# Mutating a nanobody against glutaredoxin

Target, glutaredoxin: MSDFDQVPGEEPQVDERPRVTVYVKPSGKGLPVCQGCKATLRKLDEAGIPHNKIIVHDDHLELIDELKREATALGVACEMPFVHVYYPATTDETTWFGYQPDKINKLKEDHS

Starting nanobody, numbered sequentially rather than by an antibody scheme: QVQLVESGGGLVQPGRSLRLSCAASGYTSSFTRMAWYRQAPGKQRELVASIYLFGRTEYADSVKGRFTISRDNGKNTVYLQMNSLKPEDTAVYYCNVPSENYWGQGTQVTVSS

All structures and binding outcomes here are predictions, with no affinity measurements behind them.

## Methionine in place of Phe54, alanine in place of Gly55

Q: In the binder's CDR2, Phe54 nestles among target Tyr23, Glu66, Leu67, Glu70, Phe82 and His84, while Gly55's backbone hydrogen-bonds to target Glu93. How does this mutant fare?

A: Predicted binding is far weaker than the starting design's, with no reliable pose. Methionine may fill the pocket less well than a flat ring, or alanine may strain the loop.

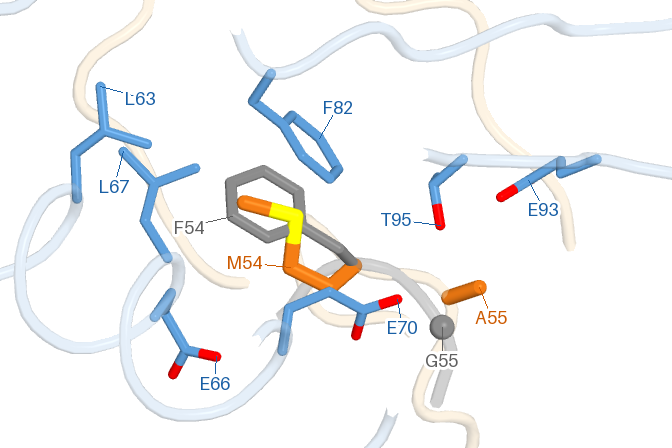
Methionine at 54 and alanine at 55 near target Phe82 and Glu93, with old side chains gray, new ones orange and target residues blue. The close-ups each come from a single predicted structure, whose polar contacts are dashed; the description keeps to bonds found in a majority of the models.

## Tryptophan in place of Tyr52, alanine in place of Gly55

Q: Tyr52, also in CDR2, leans on target Arg69, and Gly55 bonds to target Glu93. What does extra bulk do?

A: The mutant ranks far lower and finds no dependable placement. Both failures share alanine at 55, hinting that the loop needs glycine's backbone freedom.

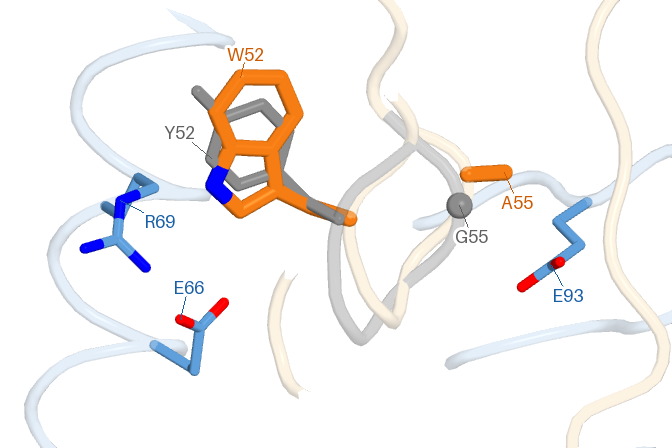
Tryptophan at 52 and alanine at 55, overlaid on the earlier pose near target Arg69 and Glu93.

## Serine in place of Arg33, methionine in place of Leu53

Q: Arg33 in CDR1 has no lasting target contact, and Leu53 in CDR2 rests against target Glu66. What changes?

A: Predicted affinity is higher, making this the running best. Ser33 hydrogen-bonds to target Glu66, while Met53 keeps the packing and adds a backbone bond to it. Better pairing of that carboxylate may explain the gain.

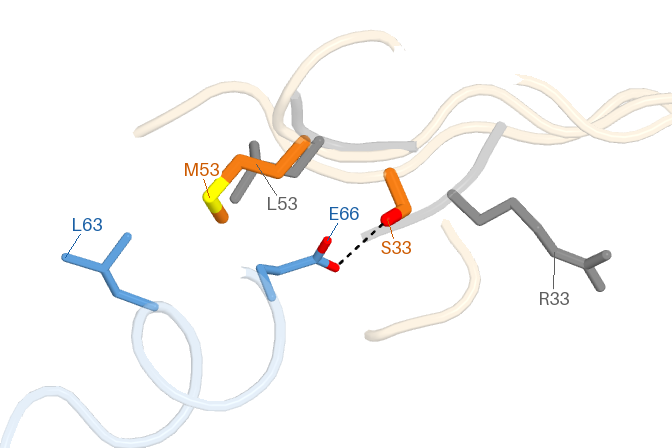
Serine at 33 and methionine at 53 beside target Leu63 and Glu66.

## Asparagine in place of Tyr52, isoleucine in place of Phe54

Q: Tyr52 contacts target Arg69, and Phe54 occupies the pocket by target Phe82. What happens without both rings?

A: The modelled interaction gets weaker, in a different pose. Asn52 hydrogen-bonds to target Glu66. Ile54 makes a backbone bond to target Tyr23 and meets Glu66, Leu67, Glu70 and Phe82, but misses His84, suggesting a poorer fit.

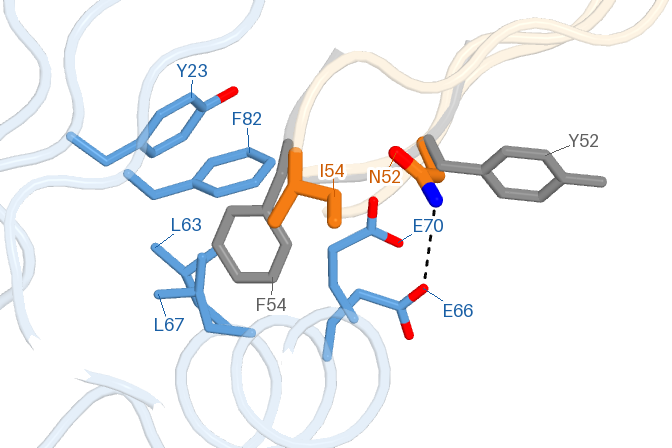
Asparagine at 52 and isoleucine at 54 near target Tyr23 and Glu66, with the old binder overlaid.

## Lysine in place of Tyr52, tyrosine in place of Phe54, asparagine in place of Ser99

Q: Tyr52 meets target Arg69, Phe54 fills the pocket, and Ser99 in CDR3 grazes target Glu62. How does this trio compare?

A: It is disfavored by the calculation and docks differently. Lys52 forms a salt bridge with target Glu70, Tyr54 hydrogen-bonds to target Glu66, Glu70 and His84, and Asn99 brushes target Arg69. The new bonds may not repay the cost of stripping water from polar groups.

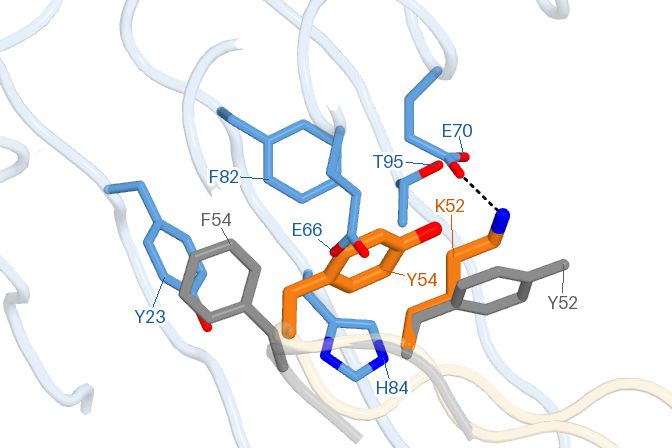
Lysine at 52 and tyrosine at 54 near target Glu66 and Glu70, with the old binder overlaid.

## Histidine in place of Ser33, serine in place of Tyr52, lysine in place of Arg56

Q: Ser33 bonds to target Glu66 and Tyr52 touches target Arg69. Arg56 in CDR2 forms a salt bridge with target Glu70 and lies against Ala73. What follows?

A: Predicted affinity is much lower, and no pose is convincing. Lysine keeps the charge but lacks arginine's broad hydrogen-bonding tip, though any of the three mutations could be responsible.

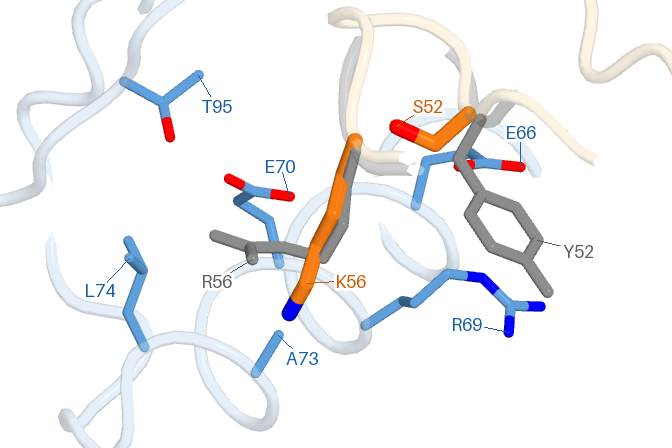
Serine at 52 and lysine at 56, overlaid on the earlier pose near target Arg69 and Glu70.

## Histidine in place of Ile51, phenylalanine in place of Gly55, arginine in place of Ser99

Q: Ile51 in CDR2 skims target Glu93, Gly55 bonds to it, and Ser99 grazes target Glu62. How do larger residues fare?

A: They rank far lower, without a settled pose. A side chain at 55 is again a plausible obstacle.

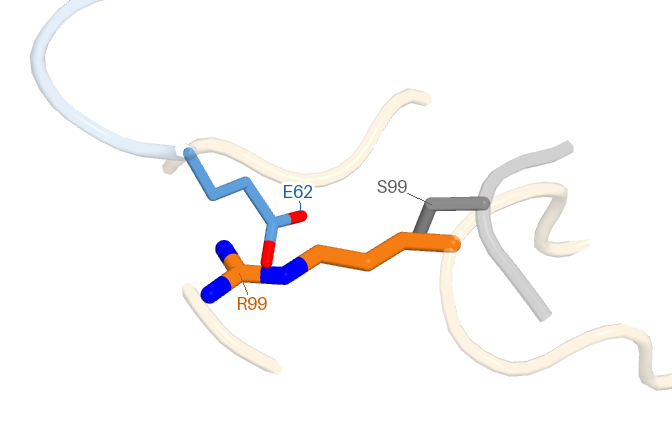
Arginine at 99, overlaid on the earlier pose near target Glu62.

## Tyrosine in place of Ser33, tyrosine in place of Phe54

Q: Ser33 bonds to target Glu66, and Phe54 sits against target Phe82 and His84. What do two tyrosines do?

A: Predicted binding is weaker, and the binder reorients. Tyr33 reaches target His84, Tyr86 and Glu93, while Tyr54 meets target Tyr23, Ile54 and Leu63 and hydrogen-bonds to Glu66. The original arrangement may lack room for them.

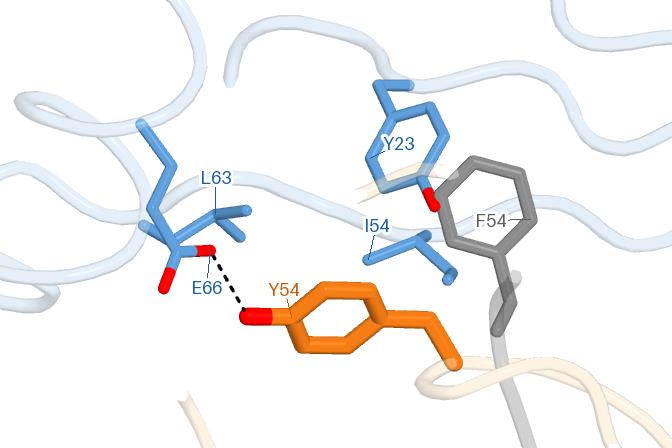
Tyrosine at 54 near target Tyr23, Ile54, Leu63 and Glu66, with the old binder overlaid.

## Tyrosine in place of Phe54, tyrosine in place of Gly55, valine in place of Ser99

Q: Phe54 holds the pocket, Gly55 bonds to target Glu93, and Ser99 lightly touches target Glu62. What is the result?

A: The calculation strongly disfavors the mutant and cannot place it reliably. Neighboring tyrosines may crowd the loop's tip.

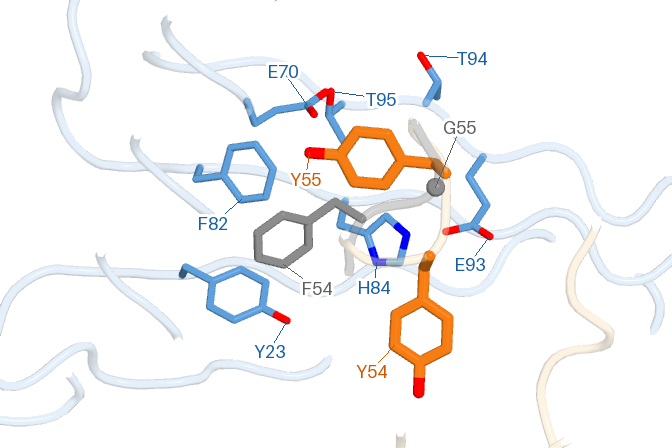
Tyrosines at 54 and 55, overlaid on the earlier pose near target Phe82 and Glu93.

## Valine in place of Ile51, arginine in place of Tyr52, arginine in place of Gly55

Q: Ile51 grazes target Glu93, Gly55 bonds to it, and Tyr52 leans on target Arg69. How does added positive charge fare?

A: The modelled interaction gets much weaker, leaving the pose uncertain. Despite nearby glutamates, Arg52 may repel target Arg69, and the loop again loses its glycine.

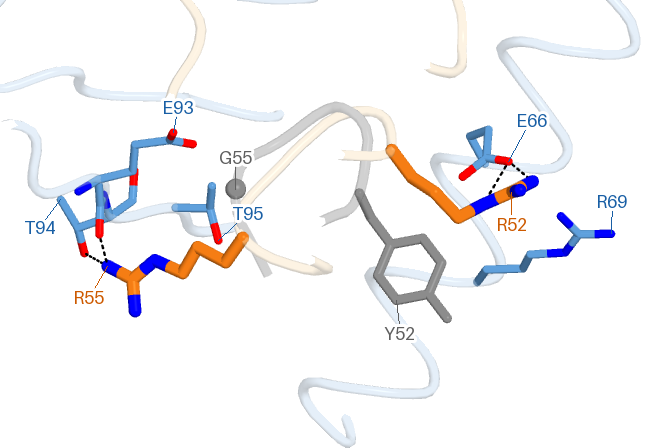
Arginines at 52 and 55 near target Arg69 and Glu93.

## Alanine in place of Tyr52, lysine in place of Met53, methionine in place of Phe54

Q: These residues contact target Arg69, Glu66 and the pocket, respectively. What comes of changing all three?

A: Predicted affinity falls steeply, and no credible pose emerges. Losing both rings probably removes too much packing surface.

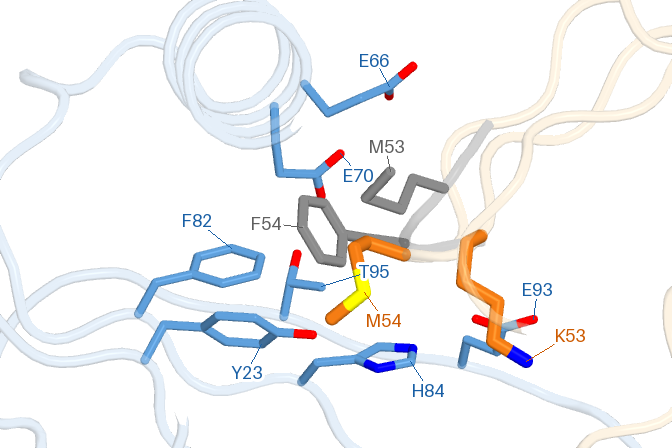
Lysine at 53 and methionine at 54, overlaid on the earlier pose near target Glu66 and Phe82.

## Asparagine in place of Ser33, asparagine in place of Arg56

Q: Ser33 bonds to target Glu66, while Arg56 pairs with target Glu70 and touches Ala73. How do two amides compare?

A: The mutant ranks lower. Asn33 keeps the hydrogen bond, but Asn56 only skims target Glu70 and Ala73, so the lost salt bridge is the likelier cause.

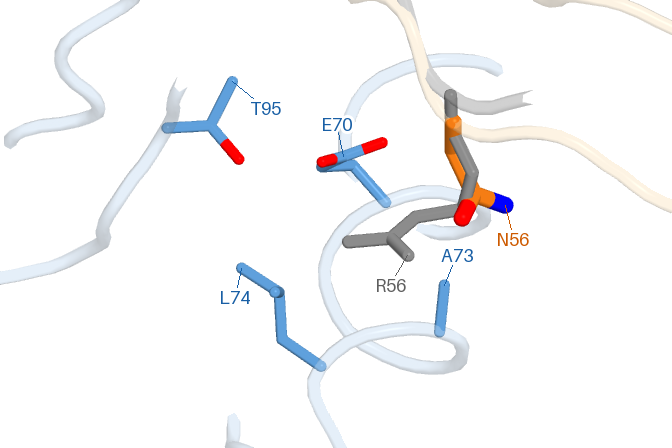
Asparagine at 56 near target Glu70 and Ala73.

## Glycine in place of Phe31, isoleucine in place of Thr32, glycine in place of Glu100

Q: In CDR1, Thr32 hydrogen-bonds to target Glu62. Neither its neighbor Phe31 nor Glu100 in CDR3 makes steady contact. What happens?

A: Predicted binding is stronger, and this becomes the running best. The glycines make no lasting contact, and Ile32 only brushes target Glu66. The pose shifts: Ser33 gains a backbone bond to target Glu66, while Gly55 and framework Arg71 lose their links to target Glu93. The loops may settle better, but contacts alone do not explain the gain.

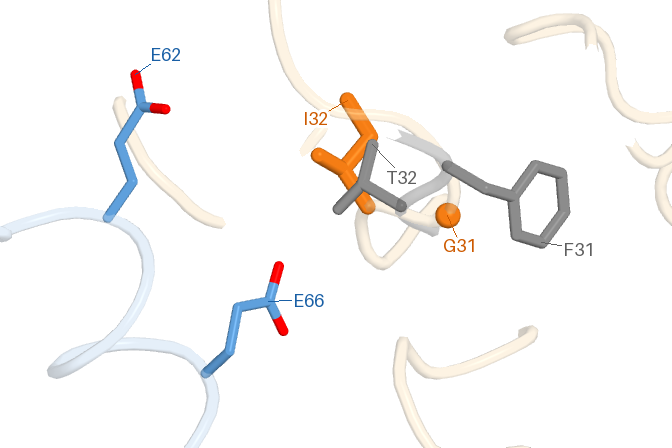
Glycine at 31 and isoleucine at 32 near target Glu62 and Glu66.

## Threonine in place of Ser33, phenylalanine in place of Tyr52, methionine in place of Phe54

Q: Ser33 now bonds twice to target Glu66, Tyr52 meets target Arg69, and Phe54 fills the pocket. What do these modest mutations do?

A: Predicted affinity is far lower, in another pose. Thr33 merely grazes target Tyr23 and Leu63, Phe52 moves to target Glu66, and Met54 touches only target Glu70, His84 and Thr95. Both Ser33's bonds and much pocket packing disappear, probably explaining the drop.

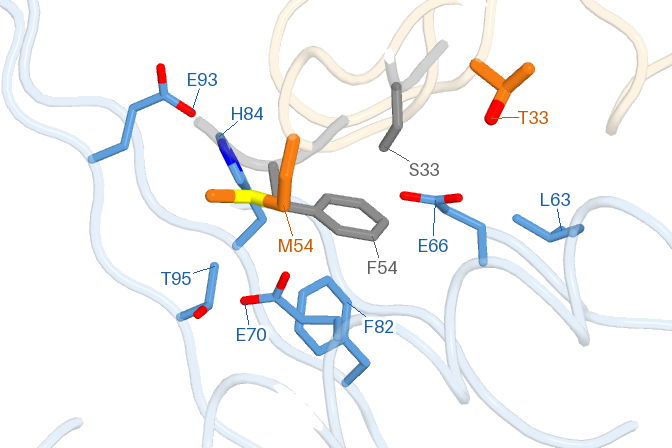
Threonine at 33 and methionine at 54 near target Glu66 and His84.

## Arginine in place of Ser33, threonine in place of Arg56, threonine in place of Pro98

Q: Ser33 bonds to target Glu66, Arg56 pairs with target Glu70, and Pro98 in CDR3 brushes target Arg69. How does this mutant rank?

A: It ranks much lower, with no trustworthy pose. Both glutamates probably lose well-fitted partners.

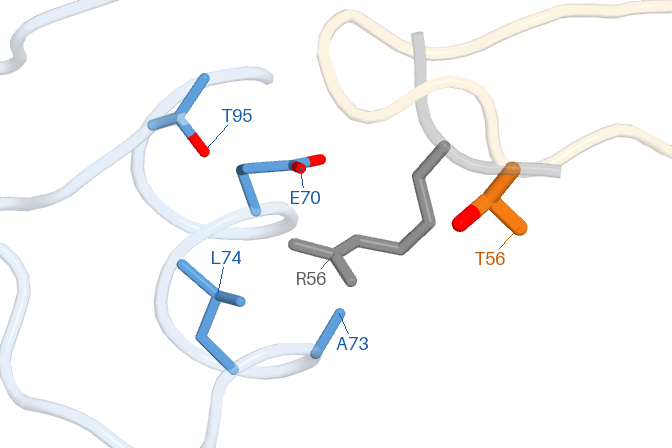
Threonine at 56 near target Glu70 and Ala73.

## Asparagine in place of Tyr52, tyrosine in place of Phe54

Q: Tyr52 rests on target Arg69, and Phe54 contacts target Leu67 and Phe82 in the pocket. What does added polarity bring?

A: Predicted binding is far weaker, and the placement is unresolved. Asparagine offers less packing surface, and tyrosine's hydroxyl may fit the pocket poorly.

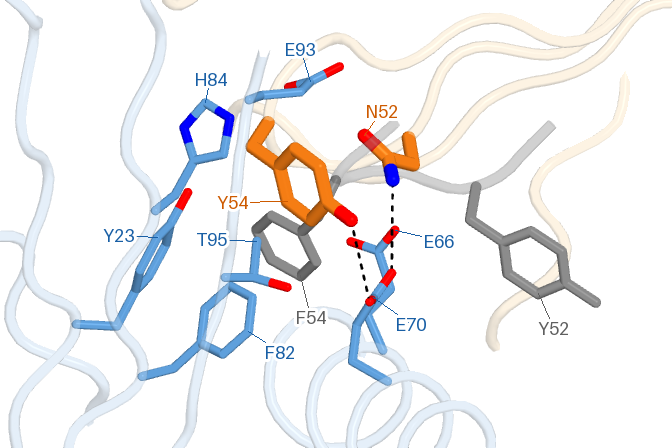
Asparagine at 52 and tyrosine at 54 near target Glu66 and Phe82.

## Tyrosine in place of Phe54, phenylalanine in place of Pro98

Q: Phe54 occupies the pocket, and Pro98 grazes target Arg69. What if Tyr52 stays while these change?

A: The mutant is heavily disfavored by the calculation and lacks a reliable pose. Tyr54 again accompanies a loss, though removing proline could also unsettle CDR3.

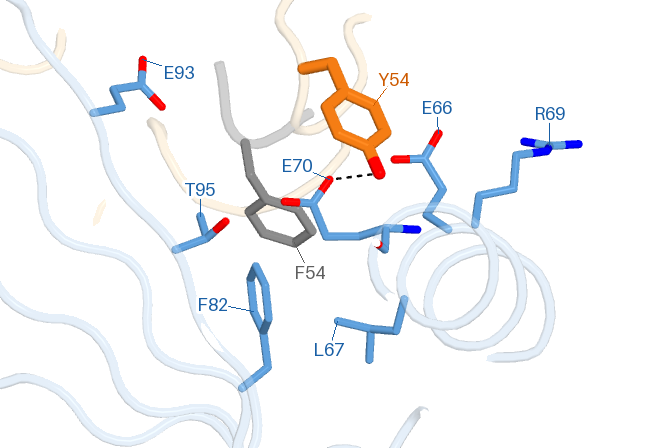
Tyrosine at 54 near target Leu67, Glu70 and Phe82.

## Glutamine in place of Tyr27, valine in place of Ile51, leucine in place of Tyr52

Q: Tyr27 in CDR1 and Ile51 have no steady contacts here, while Tyr52 leans on target Arg69. How do smaller residues fare?

A: The modelled interaction gets stronger, giving a new running best. Gln27 brushes target Glu62, Val51 makes no lasting contact, and Leu52 keeps the packing on target Arg69. Ile32 now rests on target Glu62, and Arg56 trades target Ala73 for Leu74 and a hydrogen bond to Thr95. The loops may seat more snugly, though no single mutation can be credited.

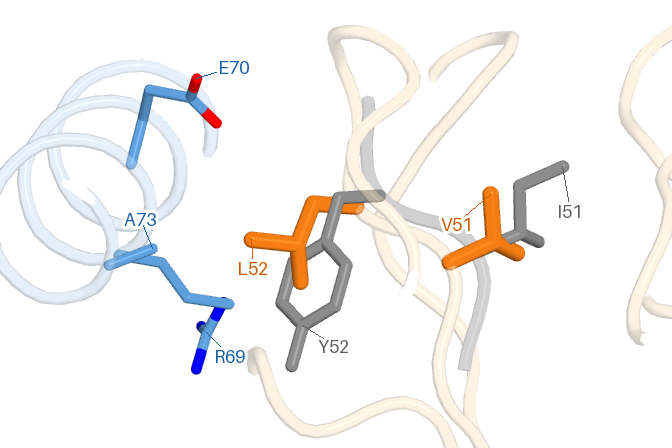
Valine at 51 and leucine at 52 near target Arg69 and Glu70.

## Histidine in place of Ile32, aspartate in place of Leu52, lysine in place of Ser99

Q: Ile32 contacts target Glu62, Leu52 contacts target Arg69, and Ser99 skims target Glu62, Asp65, Glu66 and Arg69. What do these polar mutations do?

A: Predicted affinity is much lower, with no dependable pose. Aspartate could pair with target Arg69, but it sacrifices packing and may be repelled by target Glu66 and Glu70.

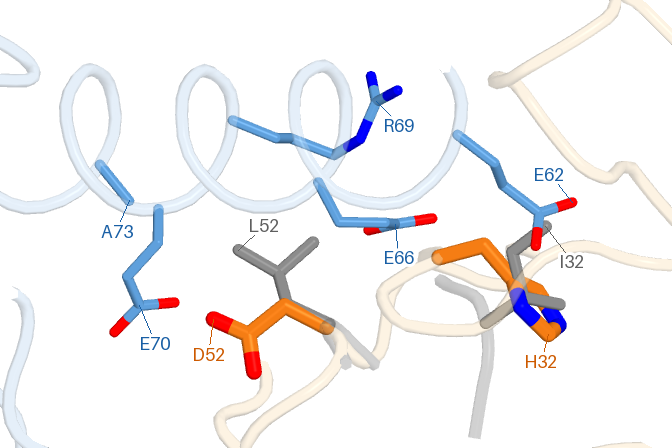
Histidine at 32 and aspartate at 52, overlaid on the earlier pose near target Glu62 and Arg69.

## What this target wants from a binder

The best design overall carries Gln27, Gly31, Ile32, Ser33, Val51, Leu52, Met53 and Gly100. It ranks far higher than the start, with a confidently predicted interface.

Final sequence: QVQLVESGGGLVQPGRSLRLSCAASGQTSSGISMAWYRQAPGKQRELVASVLMFGRTEYADSVKGRFTISRDNGKNTVYLQMNSLKPEDTAVYYCNVPSGNYWGQGTQVTVSS

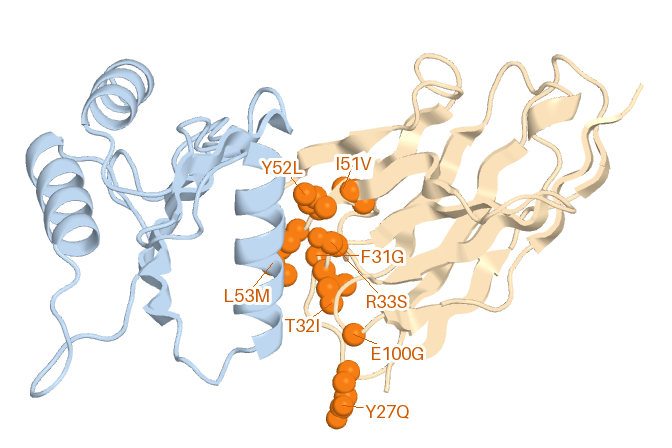
The final complex, with the target pale blue, the binder pale orange and mutated side chains as orange spheres.

Every mutant combines mutations, so individual preferences remain inferences. The predictions favor phenylalanine at binder position 54, between the target's helical Leu67 and Glu70 and its strand residues Tyr23, Phe82, His84 and Thr95. Beside it, they favor glycine at 55, even without its bond to target Glu93, and arginine at 56, long and positive enough to pair with target Glu70 and reach Leu74 and Thr95.

Along the target's helix, they favor small hydrogen-bonding residues backed by nonpolar packing: Ser33 and Met53 at target Glu66, Ser29 and Ile32 at target Glu62, and Leu52 and Pro98 against target Arg69.

They disfavor mutants with methionine, isoleucine or tyrosine at 54, a side chain at 55, bulk at 33, a replacement for Arg56, or a charged or very small residue at 52.